Engineer: The target is a TonB C-terminal domain-containing protein from Methylobacteriaceae, with this sequence: MFLTPAGASAQTRVTPEVREWLSALVAKVATAVKVTRPTPGKRRPVVVEVRVVVAADGTLRDVSVERGSGSRRTDESALAAVMAAAPFGPPPKELLARDGTADLSFPMELAHRR

The starting binder is a nanobody: DVQLVESGGGLVQPGGSLRLSCAASGFTFSSATMGWFRQAPGKEREFIGAITAFSGITYYAVSEKGRFTISRDNSKNTLYLQMNSLRPEDTAVYYCAAKKSMGMLRQPEDADYWGQGTLVTVSS

Computed backbone of the complex, before any changes:
Amino acid sequence: MFLTPAGASAQTRVTPEVREWLSALVAKVATAVKVTRPTPGKRRPVVVEVRVVVAADGTLRDVSVERGSGSRRTDESALAAVMAAAPFGPPPKELLARDGTADLSFPMELAHRR
Amino acid sequence: DVQLVESGGGLVQPGGSLRLSCAASGFTFSSATMGWFRQAPGKEREFIGAITAFSGITYYAVSEKGRFTISRDNSKNTLYLQMNSLRPEDTAVYYCAAKKSMGMLRQPEDADYWGQGTLVTVSS
């Protein structure tokens, strides 16, 4: 699972604080994927690209599907995992837009179900 | 014509339980995220929780702390809210809400459709 902050802001500097915060967010989401979607056995991975909006205090303000996997059920599981991982810690100032939110897009890998 | 009709409200004593229902018609219930909000006198409409259309995953406002359970029955086009350990602070009009598109239903602005509400009074 990777985060790509370049899509959120072209002017964002990648400082150690930004890198650390993004790594923590990725870790929380990855943990929530395992909890909300325990995967017995082997499955083909699919990707859902999600957009998250995080308030300055670290709370999740919004989550939506930017690019779906082709399965509404899988897309919903991705959104639910992000909601379960919230709250996130306060974003570094470098990630905050004028309205005080960090707006991020990233791919999530999930197990495909039949 | 979309309709969301809440029922099951009434007077209950503190510590009691109540189950609310929301009967839906006029849209594809099984494809909608469904949720519950409430509005106490003099306050803004407050999110309680929601349940997704396809995965049946529930999420709740932090303040509910496991007292409330949301479920749905797609065969009856009905949304439910089970409320336990009721307190006077739970007194409010309870609203059913629906969101047709994929995404988070958490703010009143997220909802496409609303019911008229059912009054729950918890009297001490």
């Amino acid at each position: 699972m990777f985060l790509t902050p370049a899509g959120a802001s072209a002017q964002t500097r990648v400082t150690p604080e930004v890198r650390e915060w993004l790594s923590a967010l990725v870790a929380k989401v990855a943990t929530a994927v395992k909890v909300t979607r325990p995967t017995p056995g082997k499955r083909r991975p699919v990707v859902v690209e999600v957009r998250v909006v995080v308030a300055a205090d670290g709370t999740l303000r919004d989550v939506s599907v930017e690019r779906g996997s082709g399965s509404r059920r899988t897309d919903e599981s991705a959104l639910a995992a992000v909601m379960a991982a919230a709250p996130f810690g306060p974003p570094p100032k470098e990630l905050l837009a004028r309205d005080g939110t960090a707006d991020l897009s990233f791919p999530m890998e999930l197990a495909h179900r039949r | 014509d979309v309709q969301l009709v809440e029922s099951g409200g009434g007077l209950v004593q503190p510590g009691g339980s109540l189950r609310l229902s929301c009967a839906a018609s006029g849209f594809t219930f099984s494809s909608a995220t469904m949720g519950w909000f409430r509005q106490a006198p003099g306050k803004e409409r407050e999110f309680i929780g929601a349940i997704t259309a396809f995965s049946g995953i529930t999420y709740y406002a932090v303040s509910e702390k496991g007292r409330f359970t949301i479920s749905r029955d797609n065969s009856k086009n009905t949304l439910y809210l089970q409320m336990n350990s009721l307190r006077p602070e739970d007194t409010a009009v309870y609203y059913c809400a629906a969101k047709k598109s994929m995404g988070m239903l958490r703010q009143p602005e997220d909802a496409d459709y609303w019911g008229q509400g059912t009054l729950v009074t918890v009297s001490s």

Where do they meet?

Analyst: At a target helix carrying Arg72, Arg73, Asp75, Glu76, Leu79, Ala80 and Met83, and a neighbouring strand running from Arg61 to Glu66. The binder's CDR2 loop lies against the helix, while Met102 and Met104 of its CDR3 loop reach both helix and strand. Numbering is sequential along each chain and follows no antibody scheme. All structures and binding outcomes here are computed predictions, not assay measurements.

Engineer: The first trial is F54Y. What does that do?

Analyst: Binder Phe54, in CDR2, rests against target Arg72, Arg73 and Glu76, with backbone hydrogen bonds to the latter two. Tyrosine is predicted to improve binding greatly, giving the best design so far. It keeps the backbone bonds and the packing against Arg72 and Glu76, and adds a hydrogen bond to Arg72. The added hydroxyl probably suits this polar surface better than a bare ring.

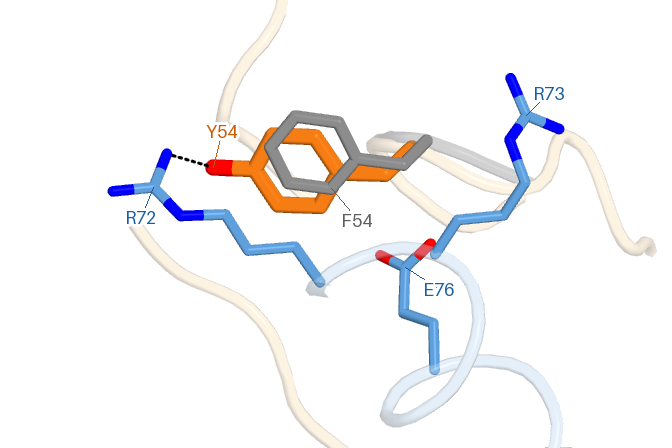
F54Y beside target Arg72, Arg73 and Glu76, with the old side chain gray, the new one orange and target residues blue. In every panel, a dashed line is a polar contact in that particular model; the text goes by what most predictions agree on, which may be fewer bonds.

Engineer: What about Y54T?

Analyst: This replaces the ring lying against target Arg72 and Glu76. It scores far below the best design so far, and no reliable pose emerges. Threonine has a hydroxyl too, but is probably too short to put it in the same place or cover the same surface.

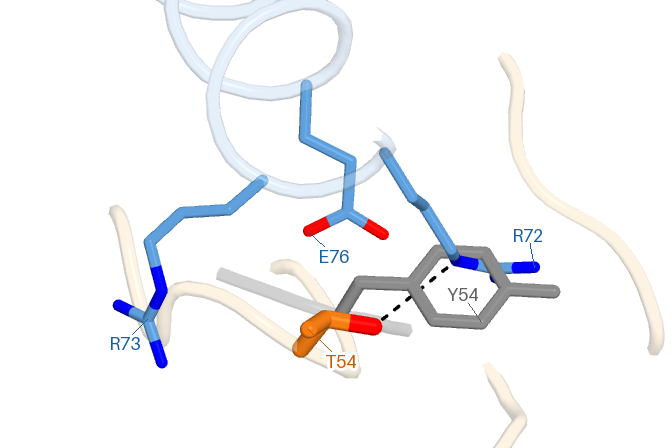
Y54T with target Arg72, Arg73 and Glu76.

Engineer: And Y54W?

Analyst: Tryptophan replaces the tyrosine that hydrogen-bonds to target Arg72. The variant underperforms badly in silico, so Tyr54 stays. Its placement is uncertain, but an aromatic ring alone seems insufficient: the indole is wider and carries its polar group elsewhere.

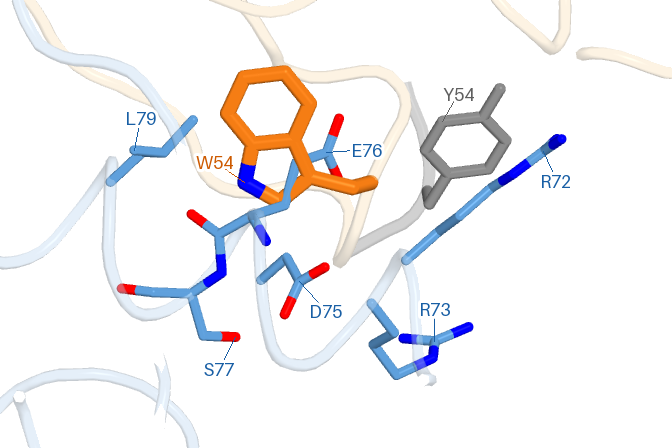
Y54W laid onto the earlier design's pose, among target residues including Arg72, Arg73 and Glu76.

Engineer: How does M102D fare, in CDR3?

Analyst: Binder Met102 nestles among target Arg72, Asp75, Glu76 and Leu79. With aspartate, predicted affinity decreases sharply, and the change is dropped. There is no dependable pose to inspect. Aspartate likely gives up nonpolar packing while bringing a negative charge close to two acidic target residues.

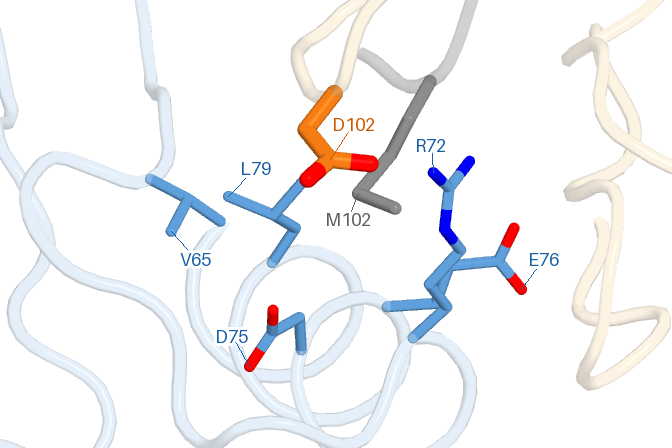
M102D with target Val65, Arg72, Asp75, Glu76 and Leu79.

Engineer: What happens with T52V?

Analyst: Binder Thr52, in CDR2, touches target Glu76 and hydrogen-bonds to it. The modelled interaction gets much weaker, so threonine stays. The variant cannot be placed with confidence. Valine has nearly the same shape but a methyl in place of the hydroxyl, which points to the missing hydrogen bond as the cause.

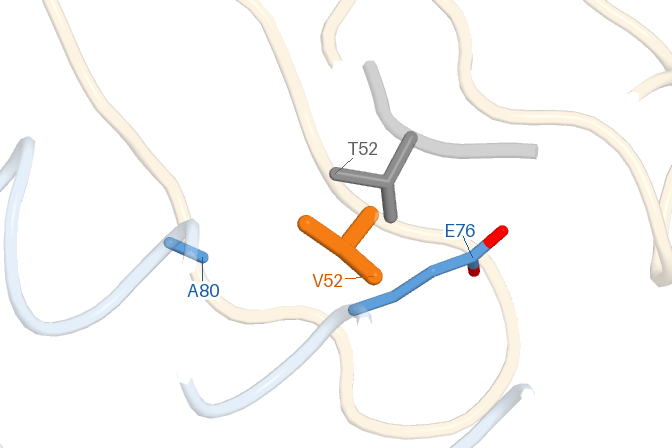
T52V with target Glu76 and Ala80.

Engineer: And K100L?

Analyst: Binder Lys100, in CDR3, has no consistent contact with the target. Leucine scores far below the best design so far and is not kept. It makes a backbone hydrogen bond to target Arg72, and binder Tyr54 gains contact with target Arg73, while binder Met104 loses its packing against target Arg61. These shifts do not readily explain so large a drop.

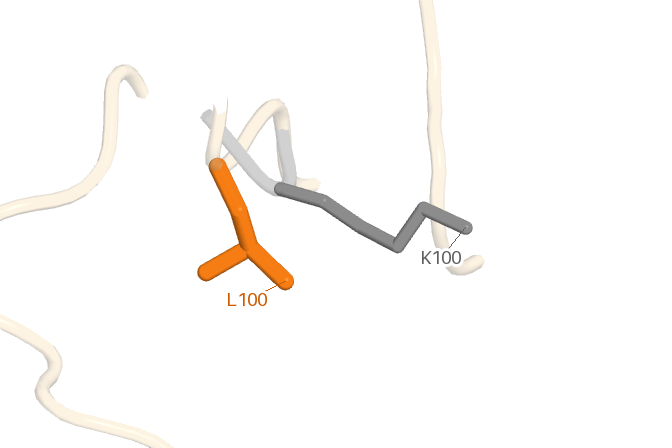
K100L, with no target residue near enough to draw.

Engineer: What does I57L do?

Analyst: Binder Ile57, in CDR2, sits against target Ala80. The change is predicted to impair binding severely, so isoleucine remains. Leucine reaches both Ala80 and Met83, but binder Tyr54 loses its backbone hydrogen bond to target Arg73, and binder Met104 loses contact with target Arg61. The different branching may nudge the binder out of position elsewhere.

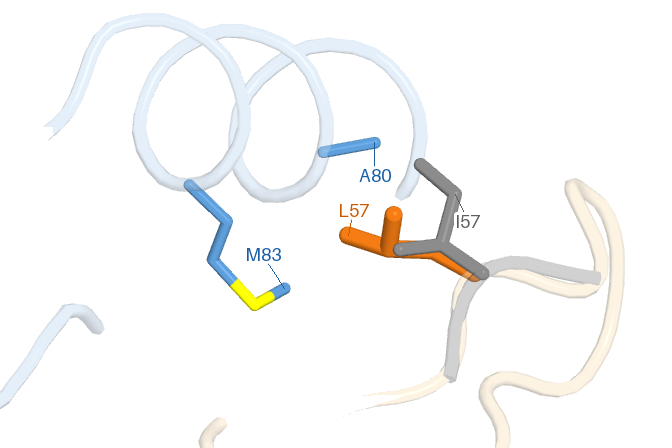
I57L with target Ala80 and Met83, the old binder laid onto the new pose.

Engineer: Back at position 54, how about Y54L?

Analyst: Binder Tyr54 covers target Arg72 and Glu76 and has backbone bonds to Arg73 and Glu76. Leucine underperforms it by a wide margin in silico. It touches all three, but lacks the hydrogen bonds to Arg72 and Arg73. Target Glu76 also loses its packing with binder Thr52 and a hydrogen bond from binder Ser55, and binder Met104 parts from target Arg61. Tyrosine may therefore help seat the whole loop.

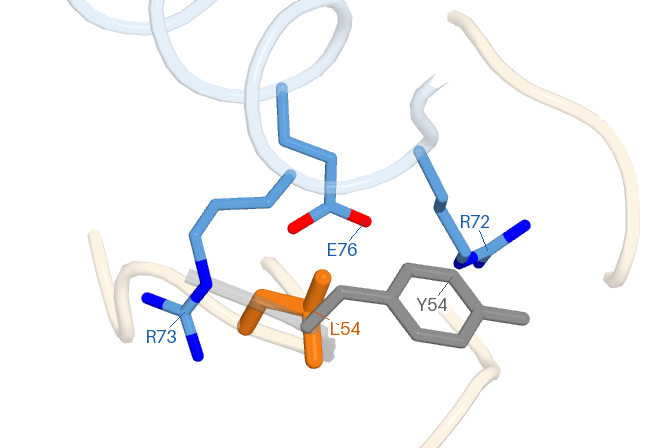
Y54L with target Arg72, Arg73 and Glu76.

Engineer: And Y54N?

Analyst: A small amide replaces the ring against target Arg72 and Glu76. Predicted affinity decreases steeply, and Tyr54 is retained. No trustworthy pose results. Taken together, the variants suggest that this position needs both a flat ring of suitable size and a hydroxyl at its tip.

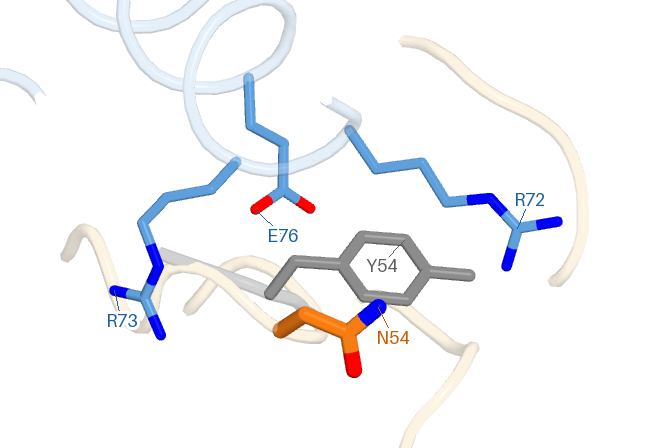
Y54N laid onto the earlier design's pose, with target Arg72, Arg73 and Glu76.

Engineer: What about G56D, in the same loop?

Analyst: Binder Gly56 makes no lasting target contact. Aspartate makes the modelled interaction far weaker, so glycine stays. Without a reliable pose the reason is tentative, but a negative charge may be unwelcome in a loop gathered around target Glu76.

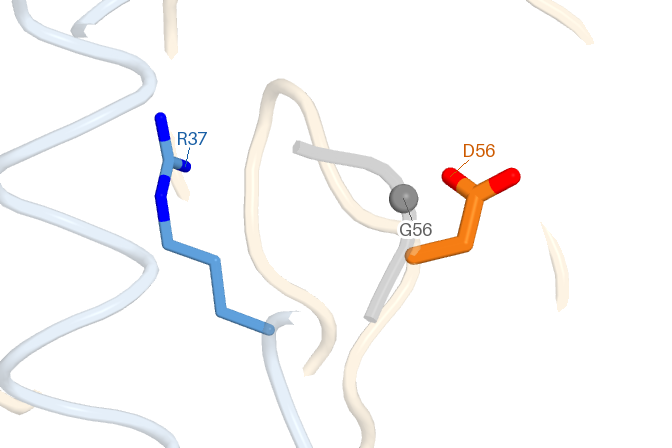
G56D with target Arg37.

Engineer: How does S101K compare?

Analyst: Binder Ser101, in CDR3, has no stable partner on the target. Lysine outperforms it in silico, and the change joins F54Y in the best design so far. Lys101 has no stable partner in this variant either, so contacts do not explain the gain. Longer-range attraction to the site's acidic residues is one possibility.

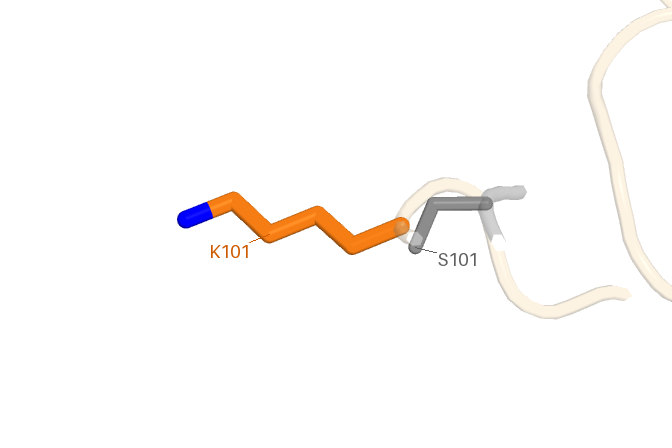
S101K, with no target residue close enough to show.

Engineer: What does Y59K do?

Analyst: Binder Tyr59, in CDR2, leans on target Met83. Lysine scores far below the best design so far and is discarded. The binder adopts a different pose, in which Lys59 forms a salt bridge with target Glu66 and hydrogen bonds to the backbone of Val65 and Glu66. Those bonds apparently cannot make up for leaving the original arrangement, which the ring against Met83 may help hold.

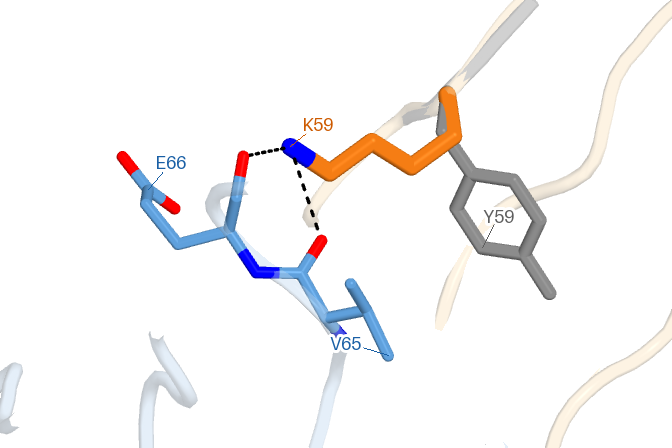
Y59K with target Val65 and Glu66, the old binder laid onto the new pose.

Engineer: And D110Y?

Analyst: Binder Asp110, in CDR3, does not consistently touch the target. Predicted affinity increases with tyrosine, and the change is carried forward. Tyr110 lies against target Arg61 and Asp62. Binder Lys99 gains a salt bridge to Asp62, and binder Met102 gains packing and a backbone-to-backbone hydrogen bond with target Val65. Replacing a negative charge near Asp62 with a ring plausibly lets CDR3 settle along the strand.

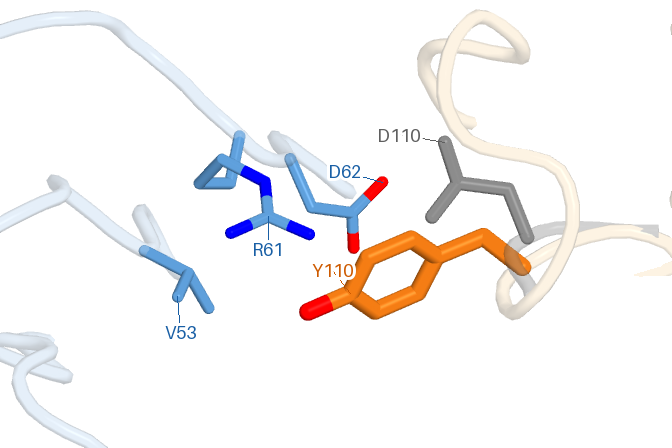
D110Y with target Val53, Arg61 and Asp62, the old binder laid onto the new pose.

Engineer: What happens with K99R?

Analyst: Binder Lys99, in CDR3, holds that salt bridge to target Asp62. The modelled interaction gets stronger with arginine, making this the best design so far. The bridge persists, although binder Met102 loses contact with target Leu79. Arginine's flat, forked end may pair better with the carboxylate, but no added contact accounts for the gain.

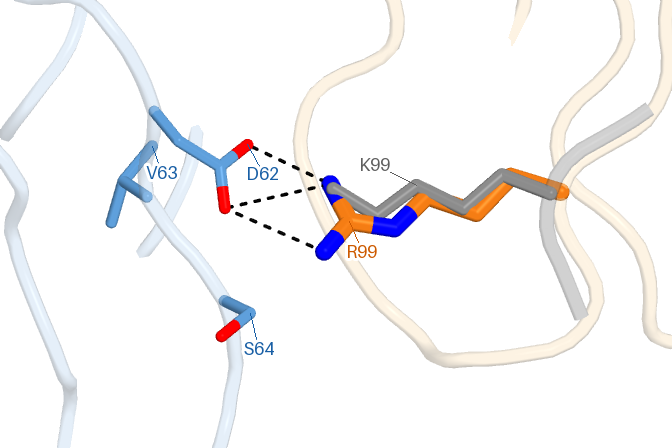
K99R with target Asp62, Val63 and Ser64.

Engineer: How about E109Y?

Analyst: Binder Glu109, in CDR3, forms a salt bridge with target Arg61. The variant scores about level with the best design so far, which keeps glutamate. Tyr109 finds no regular target contact, so the bridge seems to contribute little, perhaps because water competes for both charges.

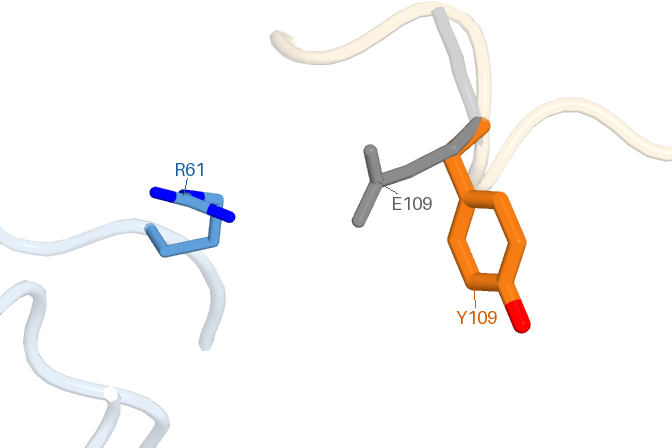
E109Y with target Arg61.

Engineer: What does T52K do?

Analyst: It replaces the binder threonine that hydrogen-bonds to target Glu76. The change is predicted to impair binding heavily and is not adopted. The pose is unresolved. Although its charge complements glutamate, lysine is probably too long for a space that suits a short hydroxyl side chain.

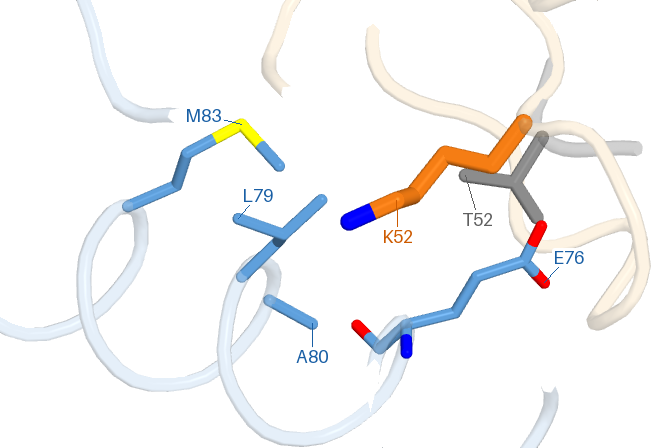
T52K laid onto the earlier design's pose, with target Glu76, Leu79, Ala80 and Met83.

Engineer: And T52S?

Analyst: Binder Thr52 offers target Glu76 both packing and a hydrogen bond. Predicted affinity is essentially unchanged with serine, and threonine stays. Serine preserves both contacts. Alongside the valine and lysine results, this suggests that a hydroxyl close to the backbone matters, while the methyl is dispensable.

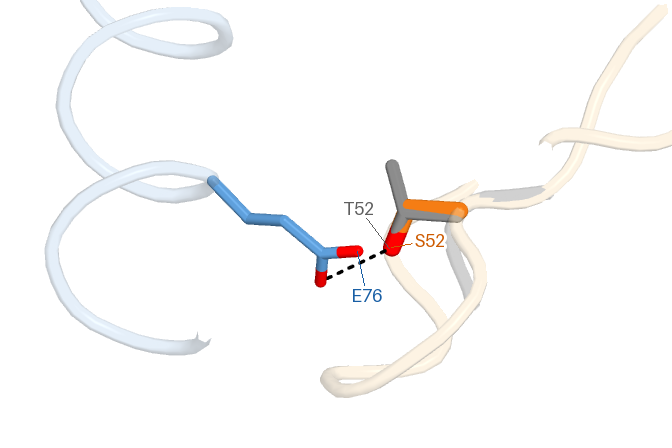
T52S with target Glu76.

Engineer: What about G56K?

Analyst: In the best design so far, binder Gly56 only grazes target Glu76. Lysine performs about equally in silico, so glycine is kept. Lys56 likewise just brushes Glu76. Since a long side chain is tolerated here, aspartate's penalty more likely comes from charge than from size.

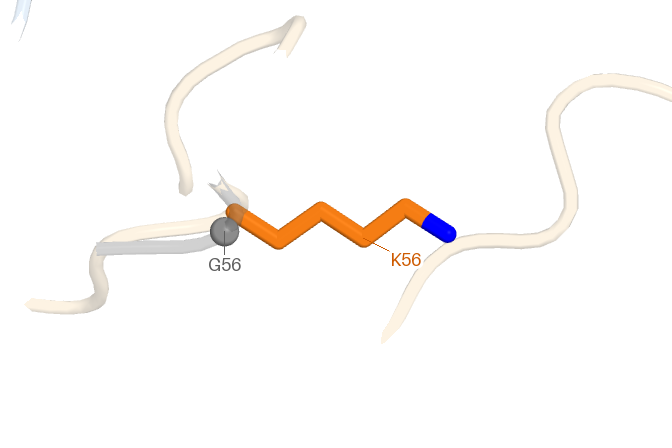
G56K, with no target residue within drawing range.

Engineer: Which design is best overall?

Analyst: The one combining F54Y, K99R, S101K and D110Y, which scores far above the start and has a confidently predicted interface: DVQLVESGGGLVQPGGSLRLSCAASGFTFSSATMGWFRQAPGKEREFIGAITAYSGITYYAVSEKGRFTISRDNSKNTLYLQMNSLRPEDTAVYYCAARKKMGMLRQPEYADYWGQGTLVTVSS

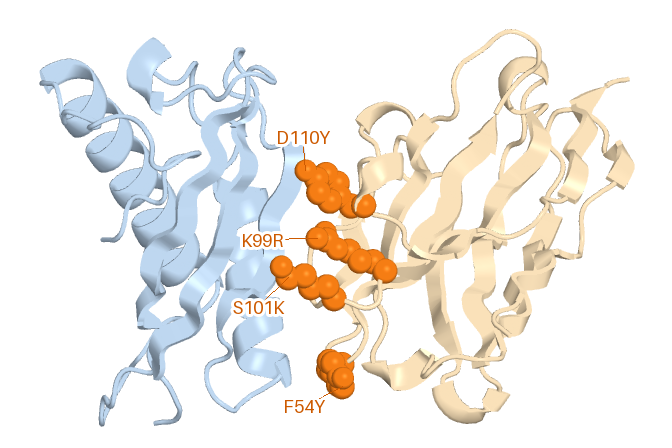
The whole final complex, with the target pale blue, the binder pale orange and side chains that differ from the start as orange spheres.

Engineer: So what does this target want from a binder?

Analyst: On the helix, the predictions favor surrounding target Glu76 with hydrogen bonds, from the side chains of binder Thr52 and Ser55 and the backbone of Ala53, Tyr54 and Ser55. Position 52 needs a small hydroxyl residue, threonine or serine. Position 54 prefers tyrosine to everything else tried, although its hydrogen bond to target Arg72 is absent from the final model and may not be the whole reason. Binder Tyr59 supplies a ring against target Met83.

Along the strand, they favor binder Met102 and Met104 pairing backbone to backbone with target Val65 and Val63, while their nonpolar side chains reach the helix. Target Asp62 suits a positive arginine at binder position 99 and a tyrosine ring at 110. Binder Lys101 ends up hydrogen-bonded to target Ser64 and salt-bridged to Glu66, despite the like charge of target Arg51 nearby. The salt bridge from binder Glu109 appears optional.

The predictions disfavor aspartate at binder positions 56 and 102, valine or lysine at 52, and lysine at 59. They also disfavor leucine in place of Ile57 or Lys100, even though neither residue holds a steady target contact in the final model.